# Substitutions in a minibinder against a Vibrio GrpB family protein

A histidine on a strand of the target, a GrpB family protein from the Vibrio harveyi group, lay where a strand and the helix of a 64-residue minibinder converged. All structures and effects on binding described here came from computation, and none was measured.

Target sequence: MNNNLGLKKGTVSIVPFGTEFKRYYIEKEEKINKILSGLTYYIEHIGSTSISNFEGKPIIDIVIGIDDIQQVEIYTRKLEKIGYISHGFLKGAGGHILSLSNNDKTTCLIHIVRYNSFKWKKYLTFRDYLNCHGQKRDSYLHEKKRLSKLYGNNREMYTKNKRSFIIKLEKESLKWNRLRYKDLQ

Starting binder sequence: MKITRTKKTIKLSQEIDDPNGEGIWVLQKIFSADVSEEEFERRVRAFRERLERVKDEYFNAGPF

The two are predicted to dock like this:
């Protein structure tokens, strides 16, 4: 059923995202909503698979915003019941990550952050920015493909060299987001 | 890997630099100190296996 979803451990992969990736997200979201029933949270499709006319690693990225990050274990315990594995947290309340795998391929990453935190806003703003700015989206895709060809499966070098491009785009997206709200006021 | 014991709990902990440059990841597991030597060894082995798996996943942590 999900033949093109999942990234093999240890690899770098850039694949085109067909419309089925929105269906994959909806299927993941439905199971999450069921297991977290009764809890308060906000859930969004993020990452490369949430961007139209785009390519990247074939992993569904989901952000879950919760009001009190100190209670995150209530959420992670429930998510573990449907197969997610917790991978720890970033120091300084940076967030928690869980992954879902099928046949040794990673199919989904859940990012749990405080609702309306900087990380919550950063993820959504970057998604929206690339969806609204085709030239920036295409430029970033070309850079990802260039780095993938240059470094192959040298993930360390691919990741390191991609970072500066991402930081630049993130800064642009945050500036765009502030100006967008100013124009509406 | 760091192992910390109290009368009630054992904590396994490892800090890992994020390959995306976002900071330091903390992987930990806390369980009852009232476990057999065999169970303790099993949990340490499981933690080491999980550690190697999550190191790979940290490369994927940047969602874009």
């Amino acid at each position: 059923m999900n033949n093109n979803l999942g990234l093999k451990k240890g690899t770098v992969s850039i694949v085109p995202f067909g419309t089925e990736f929105k269906r994959y997200y909806i299927e993941k979201e439905e199971k999450i909503n069921k297991i977290l029933s009764g809890l308060t949270y906000y859930i969004e499709h993020i990452g490369s698979t949430s961007i139209s006319n785009f390519e990247g690693k074939p992993i569904i990225d989901i952000v879950i915003g919760i009001d009190d990050i100190q209670q995150v274990e209530i959420y992670t315990r429930k998510l573990e019941k449907i197969g997610y594995i917790s991978h720890g947290f970033l120091k300084g309340a940076g967030g928690h990550i869980l992954s879902l795998s099928n046949n040794d391929k990673t199919t989904c990453l859940i990012h749990i952050v405080r609702y309306n935190s900087f990380k919550w806003k950063k993820y959504l703003t970057f998604r929206d920015y690339l969806n609204c700015h085709g030239q920036k989206r295409d430029s970033y895709l070309h850079e990802k493909k260039r780095l993938s060809k240059l470094y192959g499966n040298n993930r360390e070098m691919y990741t390191k060299n991609k970072r500066s491009f991402i930081i630049k785009l993130e800064k642009e997206s945050l500036k765009w987001n502030r100006l967008r709200y100013k124009d509406l006021q | 890997m760091k192992i910390t014991r109290t009368k009630k709990t054992i904590k396994l902990s490892q800090e890992i630099d994020d390959p995306n440059g976002e900071g330091i990841w903390v992987l930990q597991k806390i369980f009852s100190a009232d476990v057999s030597e065999e169970e303790f060894e099993r949990r340490v082995r499981a933690f080491r296996e999980r550690l190697e798996r999550v190191k790979d996943e940290y490369f994927n942590a940047g969602p874009f």

That histidine was H87. The binder's third strand paired with target F89 and K91, its helix ran past H87 toward R155, and its tail reached target S48 and Y123. Each variant was compared with the working design, the best one up to that point.

## D56->E

D56->E was expected to make a far weaker binder. From the helix, D56 had touched target K9, hydrogen-bonded to the G10 backbone and held R155 through a salt bridge and a backbone hydrogen bond. Glutamate kept the charge but added a methylene. The variant could not be placed reliably, leaving the cause unresolved.

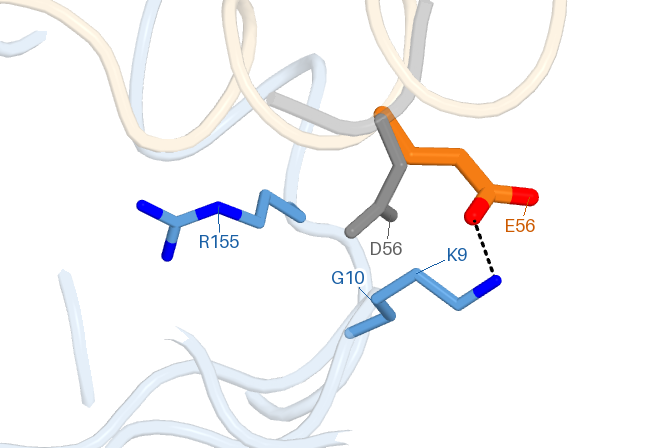
D56->E beside target K9, G10 and R155, with the old side chain gray, the new one orange and target residues blue. Dashes in these pictures mark polar contacts in a single prediction; the text follows the consensus of the predictions, so the two can differ.

## F59->L

A weaker binder was expected from F59->L. The helix phenylalanine had rested against target R155 and E156, whereas leucine only grazed I97. Binder N20 and E22 found polar partners in target R163 and K119, but D56 lost its salt bridge to R155. The flat ring may have helped seat this end of the helix.

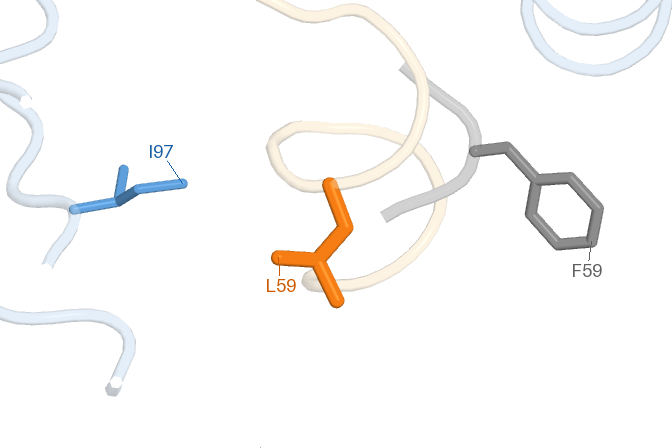
F59->L near target I97, with the old binder laid onto the new pose.

## V26->H

With V26->H, the expected binding was far weaker. V26, in the third strand, had paired its backbone with target F89 and lain against F89 and K91. No dependable model of the complex emerged. Valine favors strands, and a larger, polar ring plausibly disturbed the pairing.

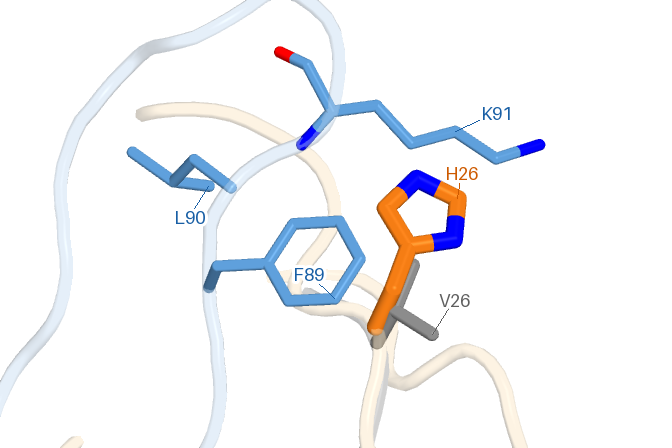
V26->H with target F89, L90 and K91, the variant laid onto the earlier design's pose.

## Q28->S

Q28->S was expected to bind about as well as the working design and was not kept. The strand glutamine had only brushed target F89, and serine made no lasting contact, suggesting that this side chain contributed little.

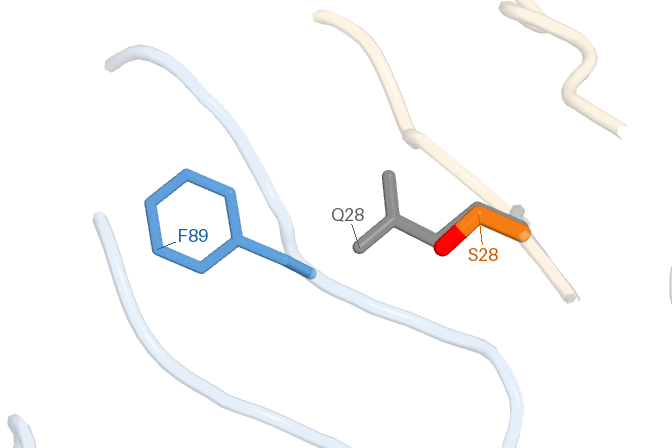
Q28->S beside target F89.

## P19->L

The P19->L variant was expected to be a far weaker binder. This loop proline had been only marginally in contact with target T159 and R163, too little to explain the loss, and the variant's position was uncertain. Proline's restricted backbone may have shaped the loop leading into the third strand.

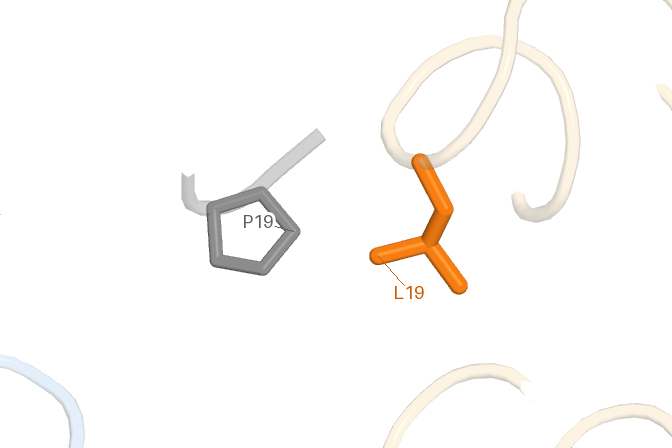
P19->L, with the variant laid onto the earlier design's pose and no target residue close enough to draw.

## D56->T

Binding was expected to be far weaker after D56->T. The neutral threonine touched target E156 in place of the aspartate's partners K9, G10 and R155. Binder E57 also let go of target H87 and T106, and new contacts, including an E22 salt bridge to target K119, did not compensate. Losing the charge that paired with R155 probably let the helix shift.

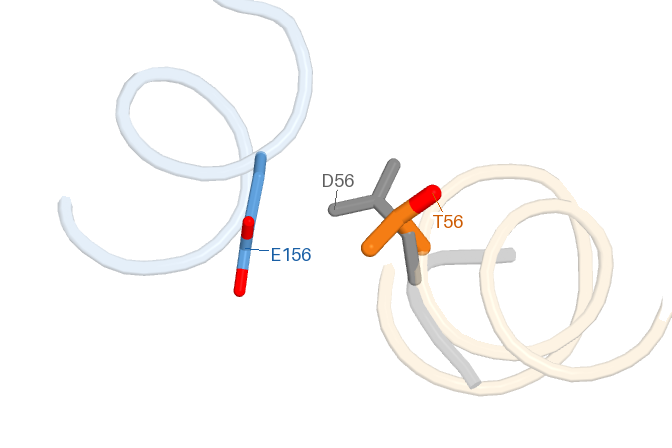
D56->T near target E156, with the old binder laid onto the new pose.

## E57->K

E57->K also gave what was expected to be a far weaker binder. The helix glutamate had lain against target H87 and hydrogen-bonded to T106. The lysine variant had no trustworthy placement. Its side chain could not accept a hydrogen bond, and its positive charge may have been unwelcome near target K9.

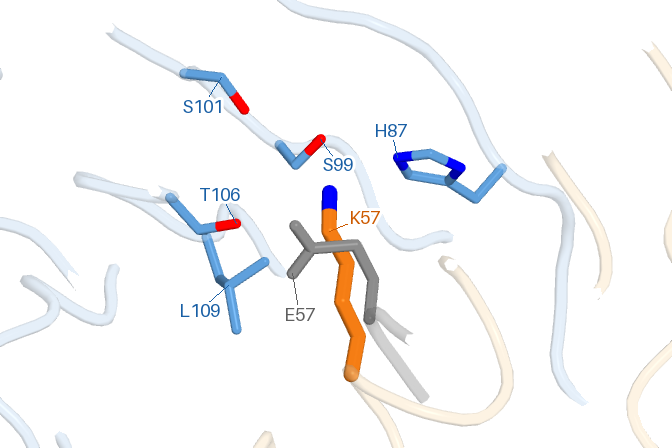
E57->K among target H87, S99, S101, T106 and L109.

## F59->Y

F59->Y was expected to be a stronger binder and became the working design. Tyrosine preserved the ring's contacts with target R155 and E156 and extended them to T159, although binder E22 now approached the like-charged target E170. Together with the leucine result, this suggested that the site favored an aromatic ring, with the hydroxyl adding reach along a polar surface.

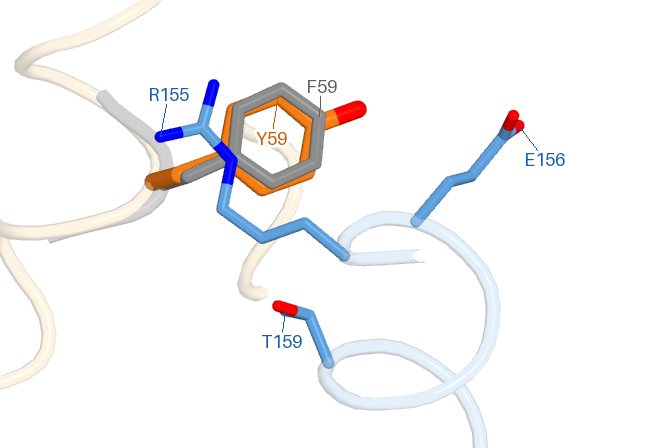
F59->Y against target R155, E156 and T159.

## Y58->D

For Y58->D, the expectation was a far weaker binder. The helix tyrosine had leaned on target H87 and hydrogen-bonded to its backbone. Aspartate instead engaged target K57 and I59 and formed a salt bridge with R155. Binder Q28 gained backbone pairing with H87, but L27 and V54 lost touch with that residue. The new bonds apparently could not replace the nonpolar cluster around the histidine.

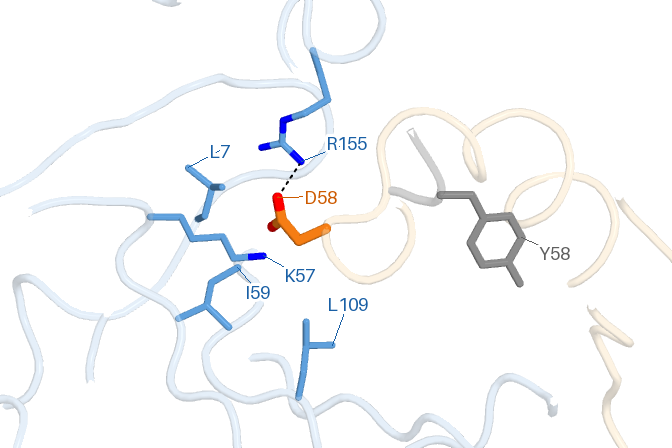
Y58->D with target L7, K57, I59, L109 and R155, the old binder laid onto the new pose.

## D56->E with Y59 present

Made on the design carrying Y59, D56->E was expected to leave binding about unchanged and was not kept. Glutamate retained the salt bridge to target R155 and added a backbone hydrogen bond to it, while giving up K9 and G10. Binder E57 lost contact with target S99. Since the same substitution had been very costly earlier, its effect seemed to depend on its neighbors, perhaps because Y59 steadied the helix.

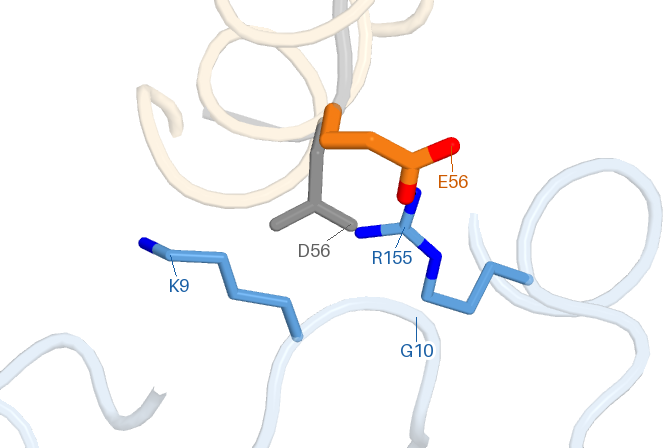
D56->E beside target K9, G10 and R155.

## G62->Y

A stronger binder was expected from G62->Y, which was carried forward. Glycine in the tail had offered only a backbone hydrogen bond to target K57. Tyrosine kept that bond, settled against target I166 and E170, and hydrogen-bonded to E170. Binder F64 gained contacts with target I46 and Y123, and E57 with L109. The ring probably filled space that glycine had left empty.

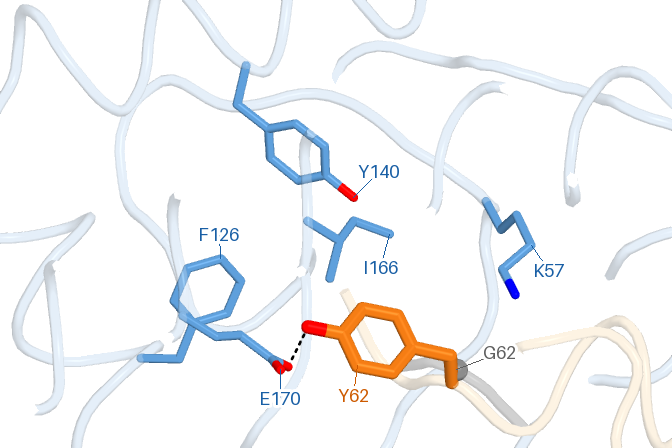
G62->Y among target K57, F126, Y140, I166 and E170.

## V54->A

V54->A was expected to be a stronger binder and joined the working design. Both side chains touched target H87 from the helix. With alanine, the neighboring binder R53 came to rest on target I85 and H87, while E57 lost L109. The smaller, helix-favoring residue may have let the helix sit closer to the target strand.

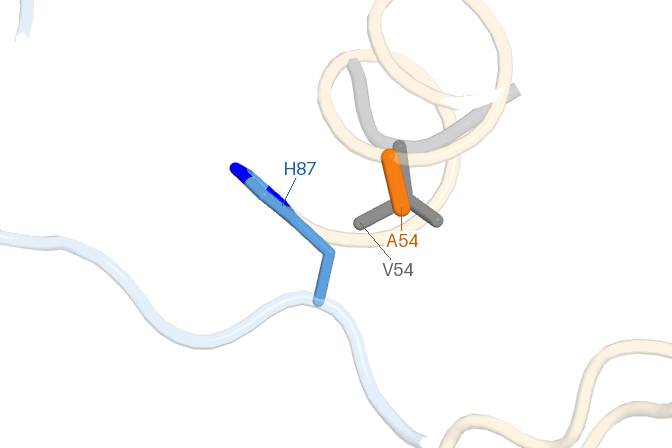
V54->A beside target H87.

## G23->V

The expected result of G23->V was a far weaker binder. The loop glycine, just before the third strand, had scarcely reached target L90, and no reliable complex was obtained with valine. Lost contacts did not account for this, but the turn may have required backbone angles that a branched residue resists.

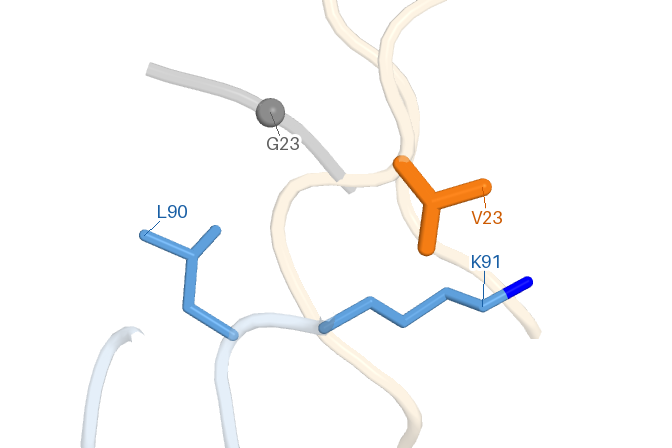
G23->V near target L90 and K91, the variant laid onto the earlier design's pose.

## E22->W

E22->W was expected to be neither a stronger nor a weaker binder, so E22 stayed. The loop glutamate had formed salt bridges with target K119 and K122 while lying near the like-charged E170. Tryptophan instead lay against target R163, I166 and I167, and binder N20 took over from Y59 in touching target T159. Nonpolar contact and relief of repulsion seemed to offset the lost salt bridges.

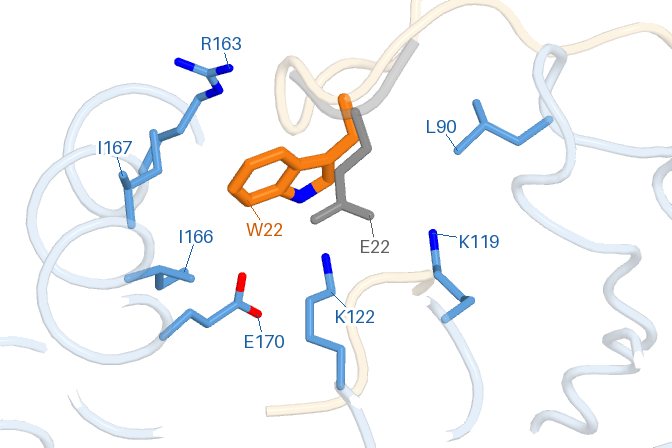
E22->W among target L90, K119, K122, R163, I166, I167 and E170.

## Y62->F

Little change in binding was expected from Y62->F, and tyrosine was retained. Phenylalanine kept the tail's backbone bond to target K57 and the contact with I166, exchanging E170 for F126. The hydrogen bond to E170 thus appeared dispensable, pointing to the ring as the main benefit over glycine.

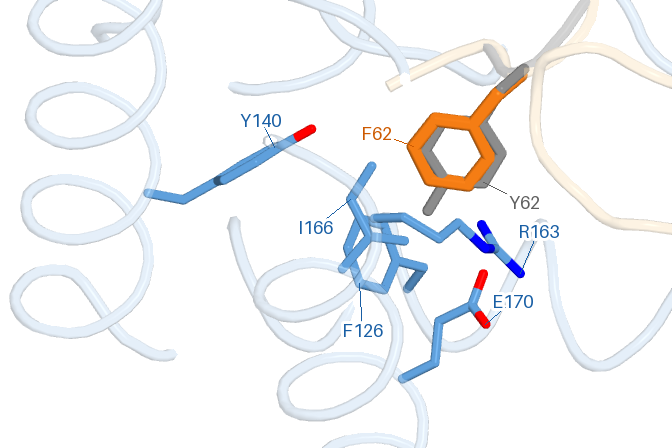
Y62->F among target F126, Y140, R163, I166 and E170.

## I24->T

I24->T was expected to be a comparable binder and was not adopted. Like isoleucine, threonine paired its backbone with target K91 and lay against that residue. Both are beta-branched and suit a strand, which may have mattered more here than polarity.

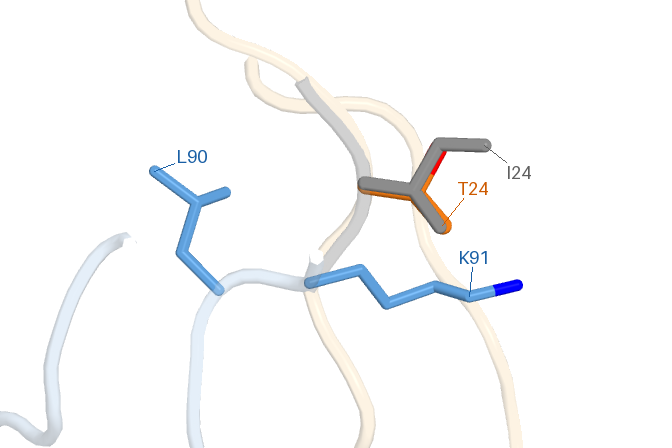
I24->T beside target L90 and K91.

## E15->Q

With E15->Q, the expected binding stayed about level, and E15 was kept. The second-strand glutamate had formed a salt bridge with target K91, which the neutral glutamine only skimmed. Binder E57 gained a salt bridge to target K9, so the original pair was either minor or compensated.

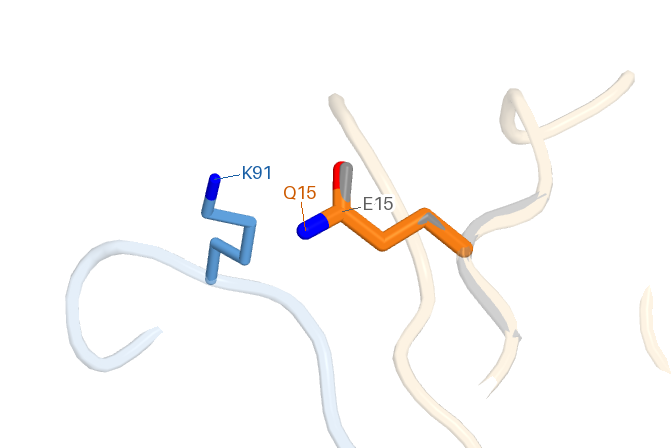
E15->Q beside target K91.

## Final design and preferences of the target

The best design carried V54->A/F59->Y/G62->Y. It was expected to be a far stronger binder than the starting design, and its interface was modelled with confidence.

Final binder sequence: MKITRTKKTIKLSQEIDDPNGEGIWVLQKIFSADVSEEEFERRVRAFRERLERAKDEYYNAYPF

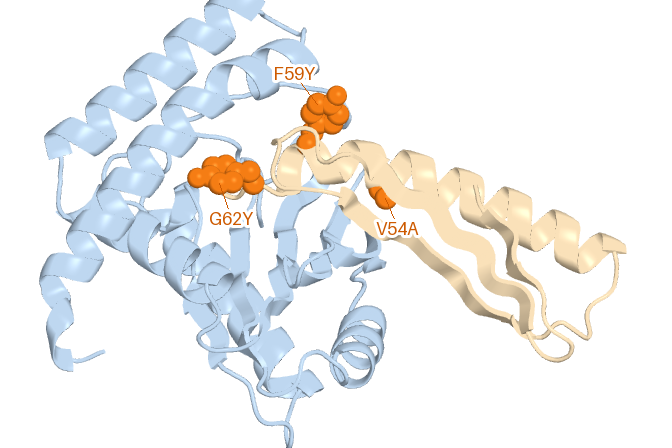
The final complex, with the target pale blue, the binder pale orange and the side chains that differ from the start as orange spheres.

The predictions favored a binder strand paired with target F89 and K91, with a beta-branched residue at binder position 24 and valine at 26. Around target H87, they favored a small residue at 54, glutamate at 57 and tyrosine at 58. Target R155 was best met by an acid at 56, most dependably aspartate, and by tyrosine at 59, while an aromatic ring at 62 suited target I166. Binder W25, P63 and F64 made extensive contacts but were never varied.

Binder positions 15, 22 and 28 tolerated the substitutions tried. The predictions argued against replacing the loop residues P19 and G23 despite their slight contacts, and against histidine at 26, threonine at 56, lysine at 57, aspartate at 58 and leucine at 59.